The target was a GNAT family N-acetyltransferase from an unclassified Dyella.

Target sequence: MIKIERAVQADLRDVHALLDTCGLSTHDIFSSGALYWTARSNTALVGFCGLELGEGAALLRSVSVHHEHRRLGLARLLLEAVIAEAQTRAIHRIYLFSKDTGGFFETLGWREVPVDEVATTMRAAPQVRRYDEYGWYPNERAFRRDMQGSADGA

Starting minibinder: GLRVRVEPDGDRYRLFIEQDDIRATADVEYDPDDGYVLARVRANGRYIILALPPDLPAAANLTPREIARRIIEEVRR

This is the structural model for those sequences.
Amino acid sequence: MIKIERAVQADLRDVHALLDTCGLSTHDIFSSGALYWTARSNTALVGFCGLELGEGAALLRSVSVHHEHRRLGLARLLLEAVIAEAQTRAIHRIYLFSKDTGGFFETLGWREVPVDEVATTMRAAPQVRRYDEYGWYPNERAFRRDMQGSADGA
Amino acid sequence: GLRVRVEPDGDRYRLFIEQDDIRATADVEYDPDDGYVLARVRANGRYIILALPPDLPAAANLTPREIARRIIEEVRR
Repeated sequence: MIKIERAVQADLRDVHALLDTCGLSTHDIFSSGALYWTARSNTALVGFCGLELGEGAALLRSVSVHHEHRRLGLARLLLEAVIAEAQTRAIHRIYLFSKDTGGFFETLGWREVPVDEVATTMRAAPQVRRYDEYGWYPNERAFRRDMQGSADGA
Repeated sequence: GLRVRVEPDGDRYRLFIEQDDIRATADVEYDPDDGYVLARVRANGRYIILALPPDLPAAANLTPREIARRIIEEVRR
């Protein structure tokens, strides 16, 4: 059985282990009021993601699934939980950066956008500040999902 | 004891579950492509997604009451 829910501080050690296994950064995890989710198979952490919050927008990070669980659609379920929370917070759009997984996100309704759109909109987000400090890679790609009910034409 | 009310919703159903001080609602669907029963649970201010084994076709044989019992077990944890 898989259980997806909001992460708590006690999950930090397991999260670091999963991200290290996935070759993903552990910088700024559980800092500065970002939101996090875990996916567990019984007690084992098998999935994780984070959402860095901005004004009316958010930046997804560290979407990770243990390779032995990828056929279960677990990333899609993690994103469902993120979207459900974002809707309760008046978040109108969610961004992410990806070099090579954009096709997956496009099948889920995300569309490619200029990297500069994300860098400008999410300037205060830890991911953007870190990229600004180290420079942007020319091959970095960015994606956006608009939230249902985020329309300005109510 | 465990009280369960089932409300049909097209190809899926909603459960209203009560046991002791726990009140939960769950939107339940069977996903034949992934072989799971998916339950989207709201309980005590928590939002939880459960993907319930077993594989096809055994997942299709879970009754609403059996699903509700498993939901309550997970809410308690």

Every structure and every effect on binding described here was computed, and none was measured.

## Round 1: Positions 47, 49 and 74

Y47F + I49H + E74D was predicted to impair binding severely. In the starting design, I49 shared a backbone hydrogen bond with target I4 and lay against target E80 and A81. Binder Y47 touched target A84, and binder E74 formed a salt bridge with target K3. The variant could not be placed reliably, leaving the cause open, and the start remained the working design.

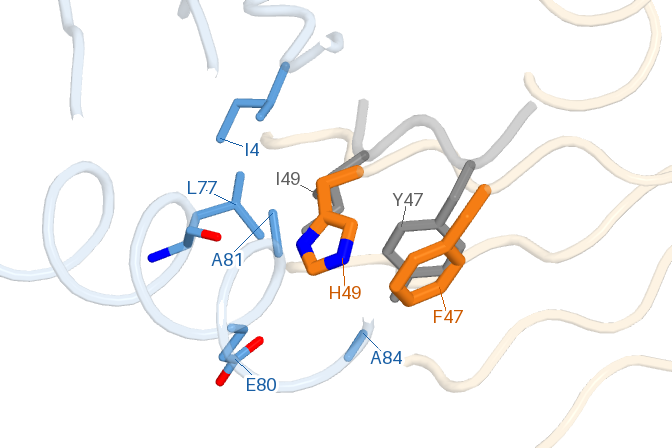
I49H and Y47F, old side chains gray and new ones orange, with target I4, E80, A81 and A84 in blue. The close-ups each come from a single predicted structure, whose polar contacts are dashed; the description keeps to bonds found in a majority of the models.

## Round 2: Positions 46, 48 and 50

With R46Q + I48F + L50K, predicted affinity fell steeply. Binder R46 had paired with the carboxylate of target E5, while binder I48 and L50 rested against target K3. No dependable complex emerged, but losing an ion pair and bringing two lysines together were both plausible costs.

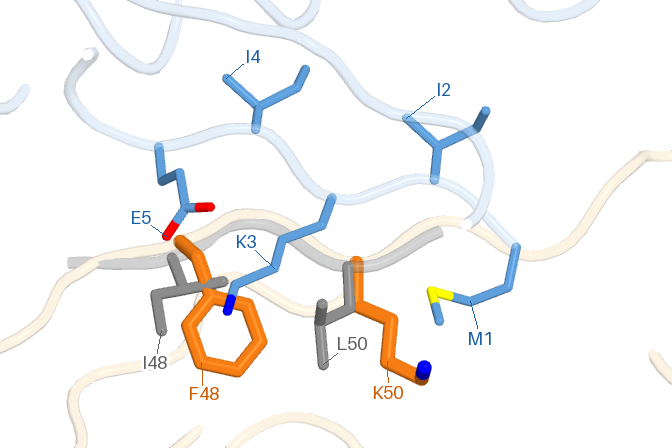
I48F and L50K beside target residues M1 through E5.

## Round 3: Positions 40, 50 and 77

R40H + L50I + R77Q was far inferior by the score. Binder R40 had formed a salt bridge with target E80, which the shorter, mostly neutral histidine scarcely reached. Binder residue 50 shifted from target K3 to M1, while residue 77 still only grazed K3. The lost bridge probably mattered, although binder P53 also left target M1 and binder E74 lost its backbone hydrogen bond with target K3.

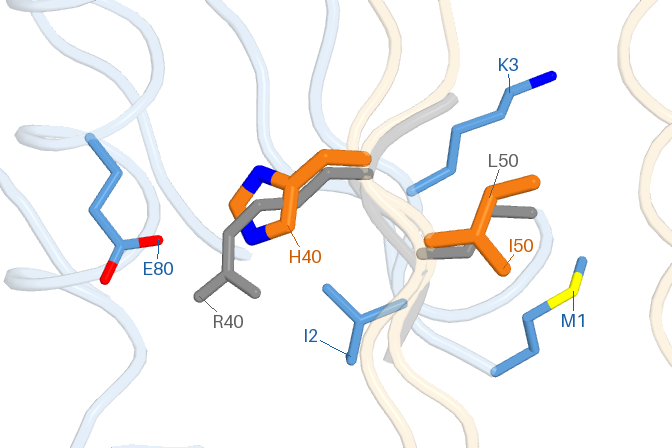
L50I and R40H with target M1, K3 and E80.

## Round 4: Positions 46, 50 and 51

R46K + L50E + A51Q was computed to be highly unfavorable. The original residues had met target E5, K3 and I2, respectively, with A51 also bonding to I2 through the backbone. Polar replacements at 50 and 51 may have spoiled the packing along these paired strands, though the modelled complex was too uncertain to tell.

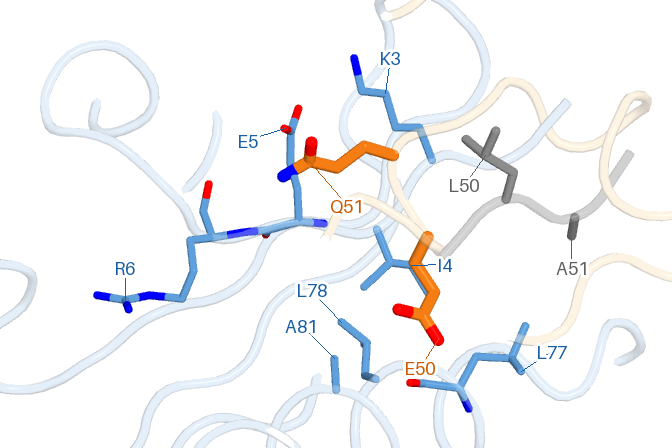
A51Q and L50E, laid onto the earlier design's pose, near target K3, I4 and L77.

## Round 5: Positions 34, 36 and 51

Predicted affinity decreased with D34I + Y36K + A51F. Binder residue 34 traded its salt bridge with target R76 for packing around target L72 and R76, and K36 lost the tyrosine's contact with L72. Binder F51 extended beyond target I2 to L74 and L77, but its neighbors I49 and L52 parted from target A81 and M1. The bulky ring may have unsettled the strand.

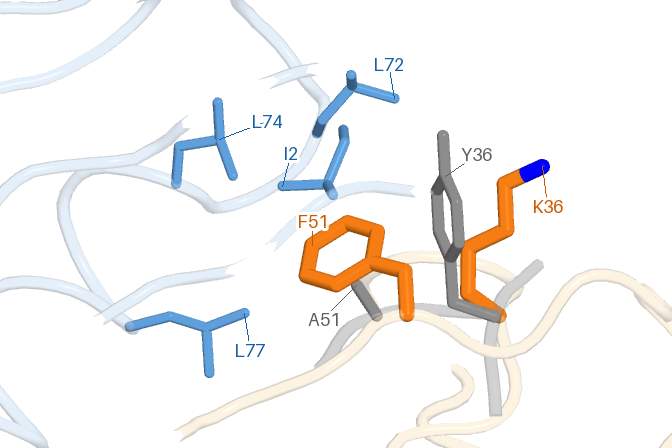
A51F and Y36K with target I2, L72, L74 and L77.

## Round 6: Positions 40, 49 and 77

R40I + I49V + R77D brought a large decrease in predicted affinity. Binder R40 and I49 had both leaned on target E80, whereas binder R77 only brushed target K3. Isoleucine could not supply arginine's salt bridge and valine offered less packing surface, but without a credible binding mode these remained suspicions.

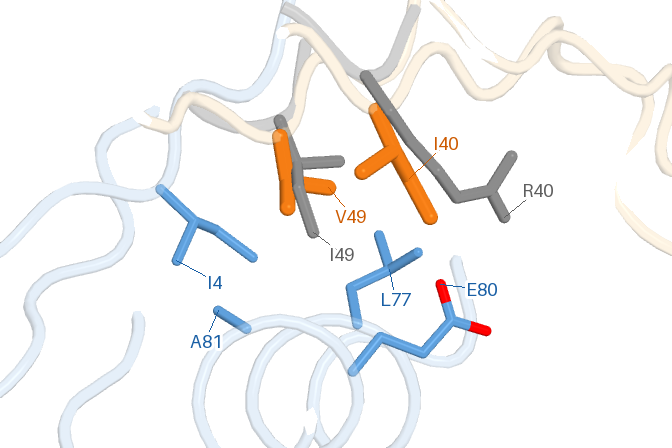
I49V and R40I near target I4, L77, E80 and A81.

## Round 7: Positions 36, 40 and 49

Y36R + R40K + I49L was inferior by the score. Binder K40 retained the salt bridge to target E80 without arginine's packing. Binder L49 kept its backbone bond but moved from target E80 and A81 to I4 and L77. Binder R36 replaced ring packing on target L72 with a hydrogen bond to its backbone, and approached the positive target R76. Repulsion or poorer packing could have been responsible.

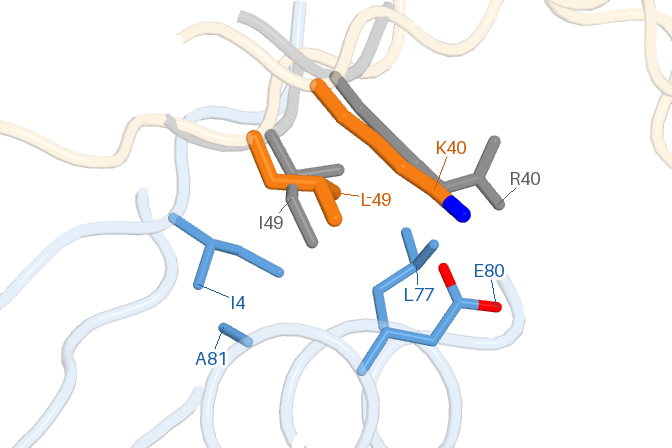
I49L and R40K alongside target I4, L77, E80 and A81.

## Round 8: Positions 46, 47 and 49

R46N + Y47G + I49F was predicted to impair binding greatly. The swaps removed the charge facing target E5 and the ring on target A84, and enlarged the side chain beside target E80 and A81. Glycine generally destabilizes strands as well, but no trustworthy structure was available to distinguish these effects.

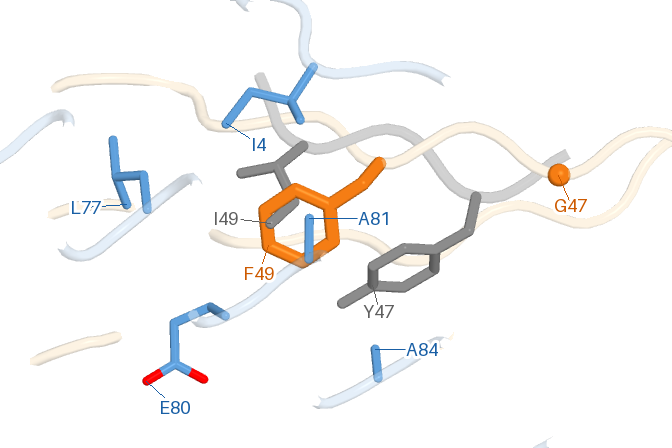
I49F and Y47G with target I4, E80, A81 and A84.

## Round 9: Positions 44, 51 and 74

Predicted affinity rose with N44D + A51I + E74Q, which became the working design. Binder I51 preserved alanine's contacts with target I2 and also reached target L77. A branched aliphatic residue plausibly suited both the strand and this nonpolar patch, though its contribution was not isolated. Binder Q74 gave up the salt bridge to target K3, yet packed against it and kept the backbone hydrogen bond. Elsewhere, binder Y47 gained a hydrogen bond to target E80, and binder I49 left target A81. Binder residue 44 had no lasting contact before or after.

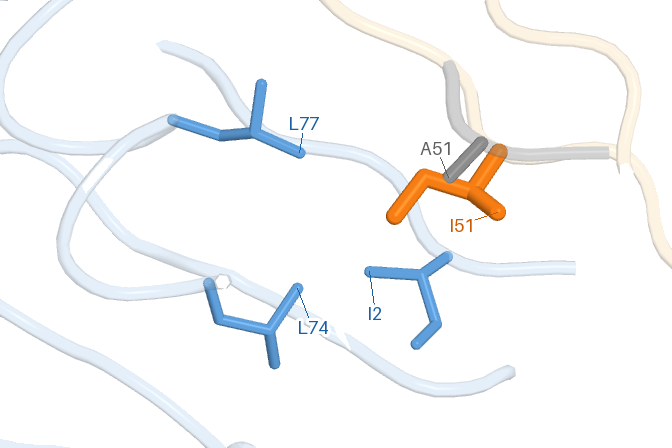
A51I among target I2, L74 and L77.

## Round 10: Positions 40, 49 and 50

Against the new working design, R40L + I49L + L50R was computed to be strongly unfavorable. It removed the cation paired with target E80, reshaped the side chain touching target L77 and E80, and put a positive charge where leucine had met target K3. Electrostatics offered a likely explanation, although the variant's placement was unresolved.

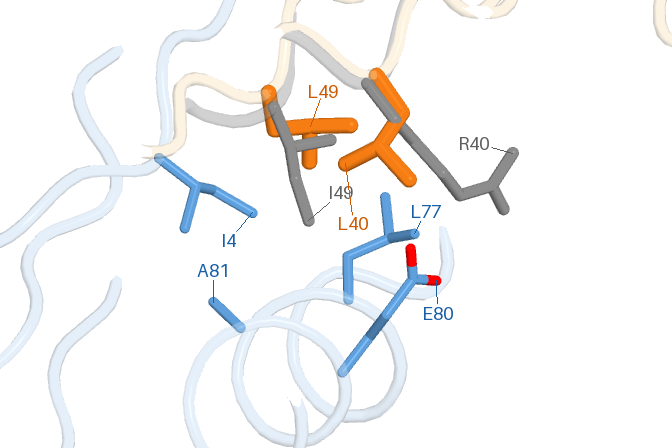
I49L and R40L, superimposed on the earlier design's pose, with target I4, L77 and E80.

## Round 11: Positions 49, 74 and 77

Predicted affinity fell sharply with I49E + Q74Y + R77N. Binder Q74 had lain against target M1 and K3, and binder R77 near the like charge of K3. No convincing arrangement was found for the variant, but in the old one binder E49 would have faced target L77 and E80, presumably poor company for a carboxylate.

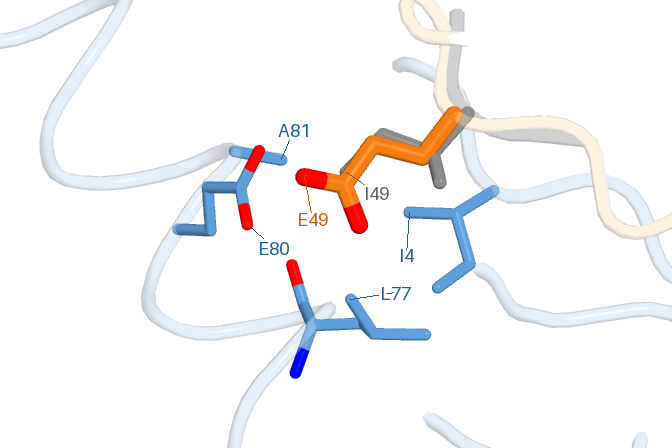
I49E, laid onto the earlier design's pose, beside target I4, L77 and E80.

## Round 12: Positions 34, 52 and 71

D34R + L52I + I71V was predicted to improve binding and was carried forward. Binder D34 by then had no persistent partner, whereas R34 settled against target L72, and nearby binder Y36 gained a hydrogen bond to the L72 backbone. Binder residue 52 stayed on target M1, and residue 71 still made no stable contact. A firmer hold on the L72 loop may have outweighed both R34's nearness to target R76 and binder I49's departure from target L77.

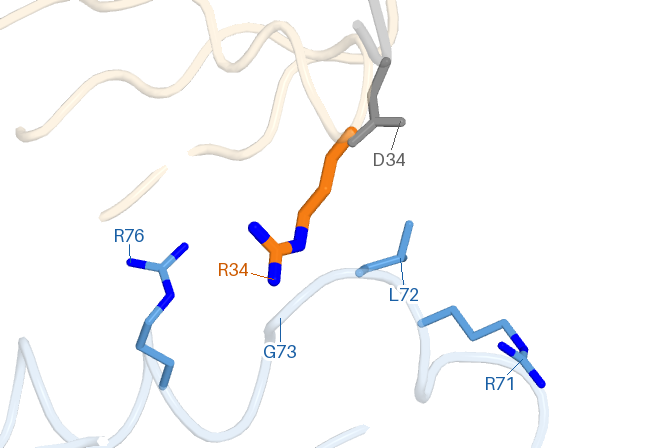
D34R with target R71, L72, G73 and R76.

## Round 13: Positions 38, 54 and 70

L38I + P54E + R70H left predicted affinity about level and was not adopted. Binder residues 38 and 70 still touched target L77 and M1, respectively. Unlike the proline, binder E54 engaged the target, lying against I2 and hydrogen bonding to S41. Binder I49 gained packing on target I4 while binder P53 lost target M1, so gains and losses may have cancelled.

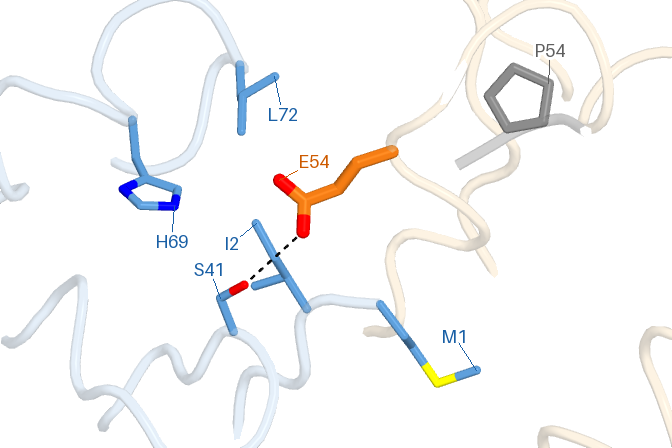
P54E near target M1, I2 and S41, with the old binder laid onto the new pose.

## Round 14: Positions 22, 36 and 54

I22V + Y36I + P54E was computed to be roughly neutral, and the working design stood. Binder I36 lost the tyrosine's hydrogen bond and most of its contact with target L72, while binder I51 spread onto target I4 and L74, perhaps compensating. Binder residues 22 and 54 had no consistent partner either way, which cast doubt on the E54 contacts of round 13.

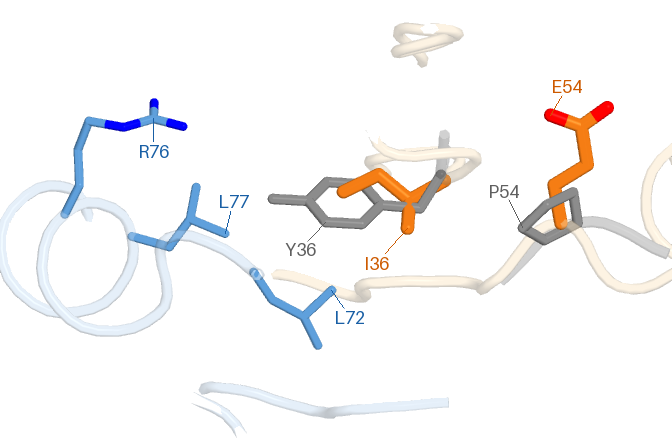
Y36I and P54E with target L72, R76 and L77.

## Round 15: Positions 34, 51 and 77

R34M + I51V + R77W was comparable by the score and was set aside. Binder M34 kept contact with target L72 without placing a charge near target R76. Binder V51 held target I2 but fell short of L77, and binder residue 77 remained peripheral. Relief of repulsion may have balanced the lost packing.

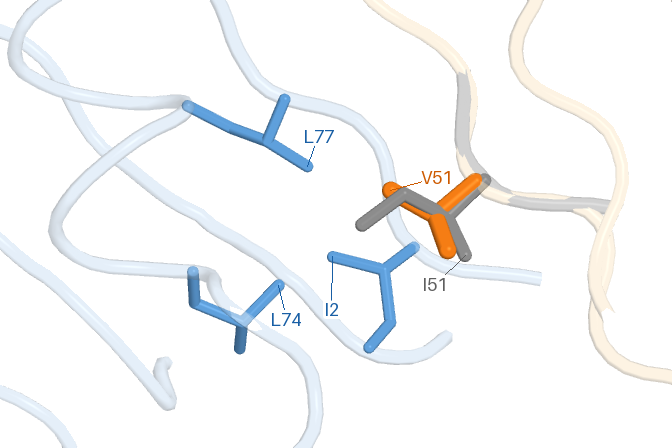
I51V next to target I2, L74 and L77.

## Round 16: Positions 36, 40 and 49

Y36Q + R40H + I49Y was predicted to impair binding drastically. Binder Q36 still hydrogen bonded to target L72 but no longer packed there, and binder H40 lost target E80. Binder Y49 kept the strand pairing, lay against target I4 and hydrogen bonded to E80. As in round 3, the missing salt bridge was a likely contributor.

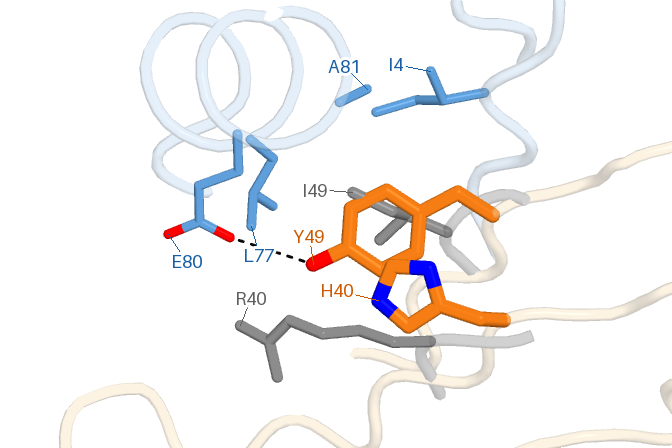
I49Y and R40H with target I4, L77, E80 and A81.

## What the predictions favored

The best design came from round 12. It carried D34R + N44D + A51I + L52I + I71V + E74Q, was superior to the start by the score and had a confidently modelled interface.

Final minibinder: GLRVRVEPDGDRYRLFIEQDDIRATADVEYDPDRGYVLARVRADGRYIILIIPPDLPAAANLTPREIARRVIEQVRR

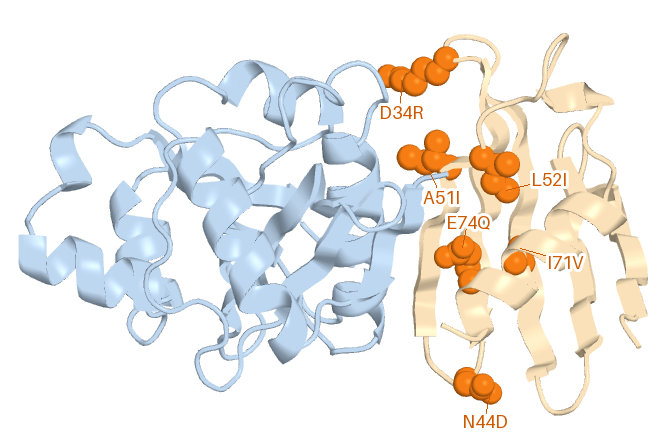
The final complex, with the target pale blue, the binder pale orange and side chains that differ from the start as orange spheres.

The predictions favored a binder strand paired with target I4 and I2 through the backbones of positions 49 and 51. Isoleucine at 51, reaching target L77, accompanied an improvement, and valine appeared tolerable. Every variant that replaced binder I49, L50 or R40 fared worse, suggesting aliphatic residues at the first two and an arginine to both pair with and lie against target E80. Because swaps always came in groups, these preferences remained inferences.

Around that core, the favored binder set R46 opposite target E5, Y47 on target A81 and A84, and I48, I52 and Q74 around target K3 and M1. Binder positions 34 and 36, facing target L72, were more permissive, with long side chains at 34 supplying packing. The predictions argued against polar or aromatic residues at 49, charged residues at 50, and giving up the salt bridge to target E80.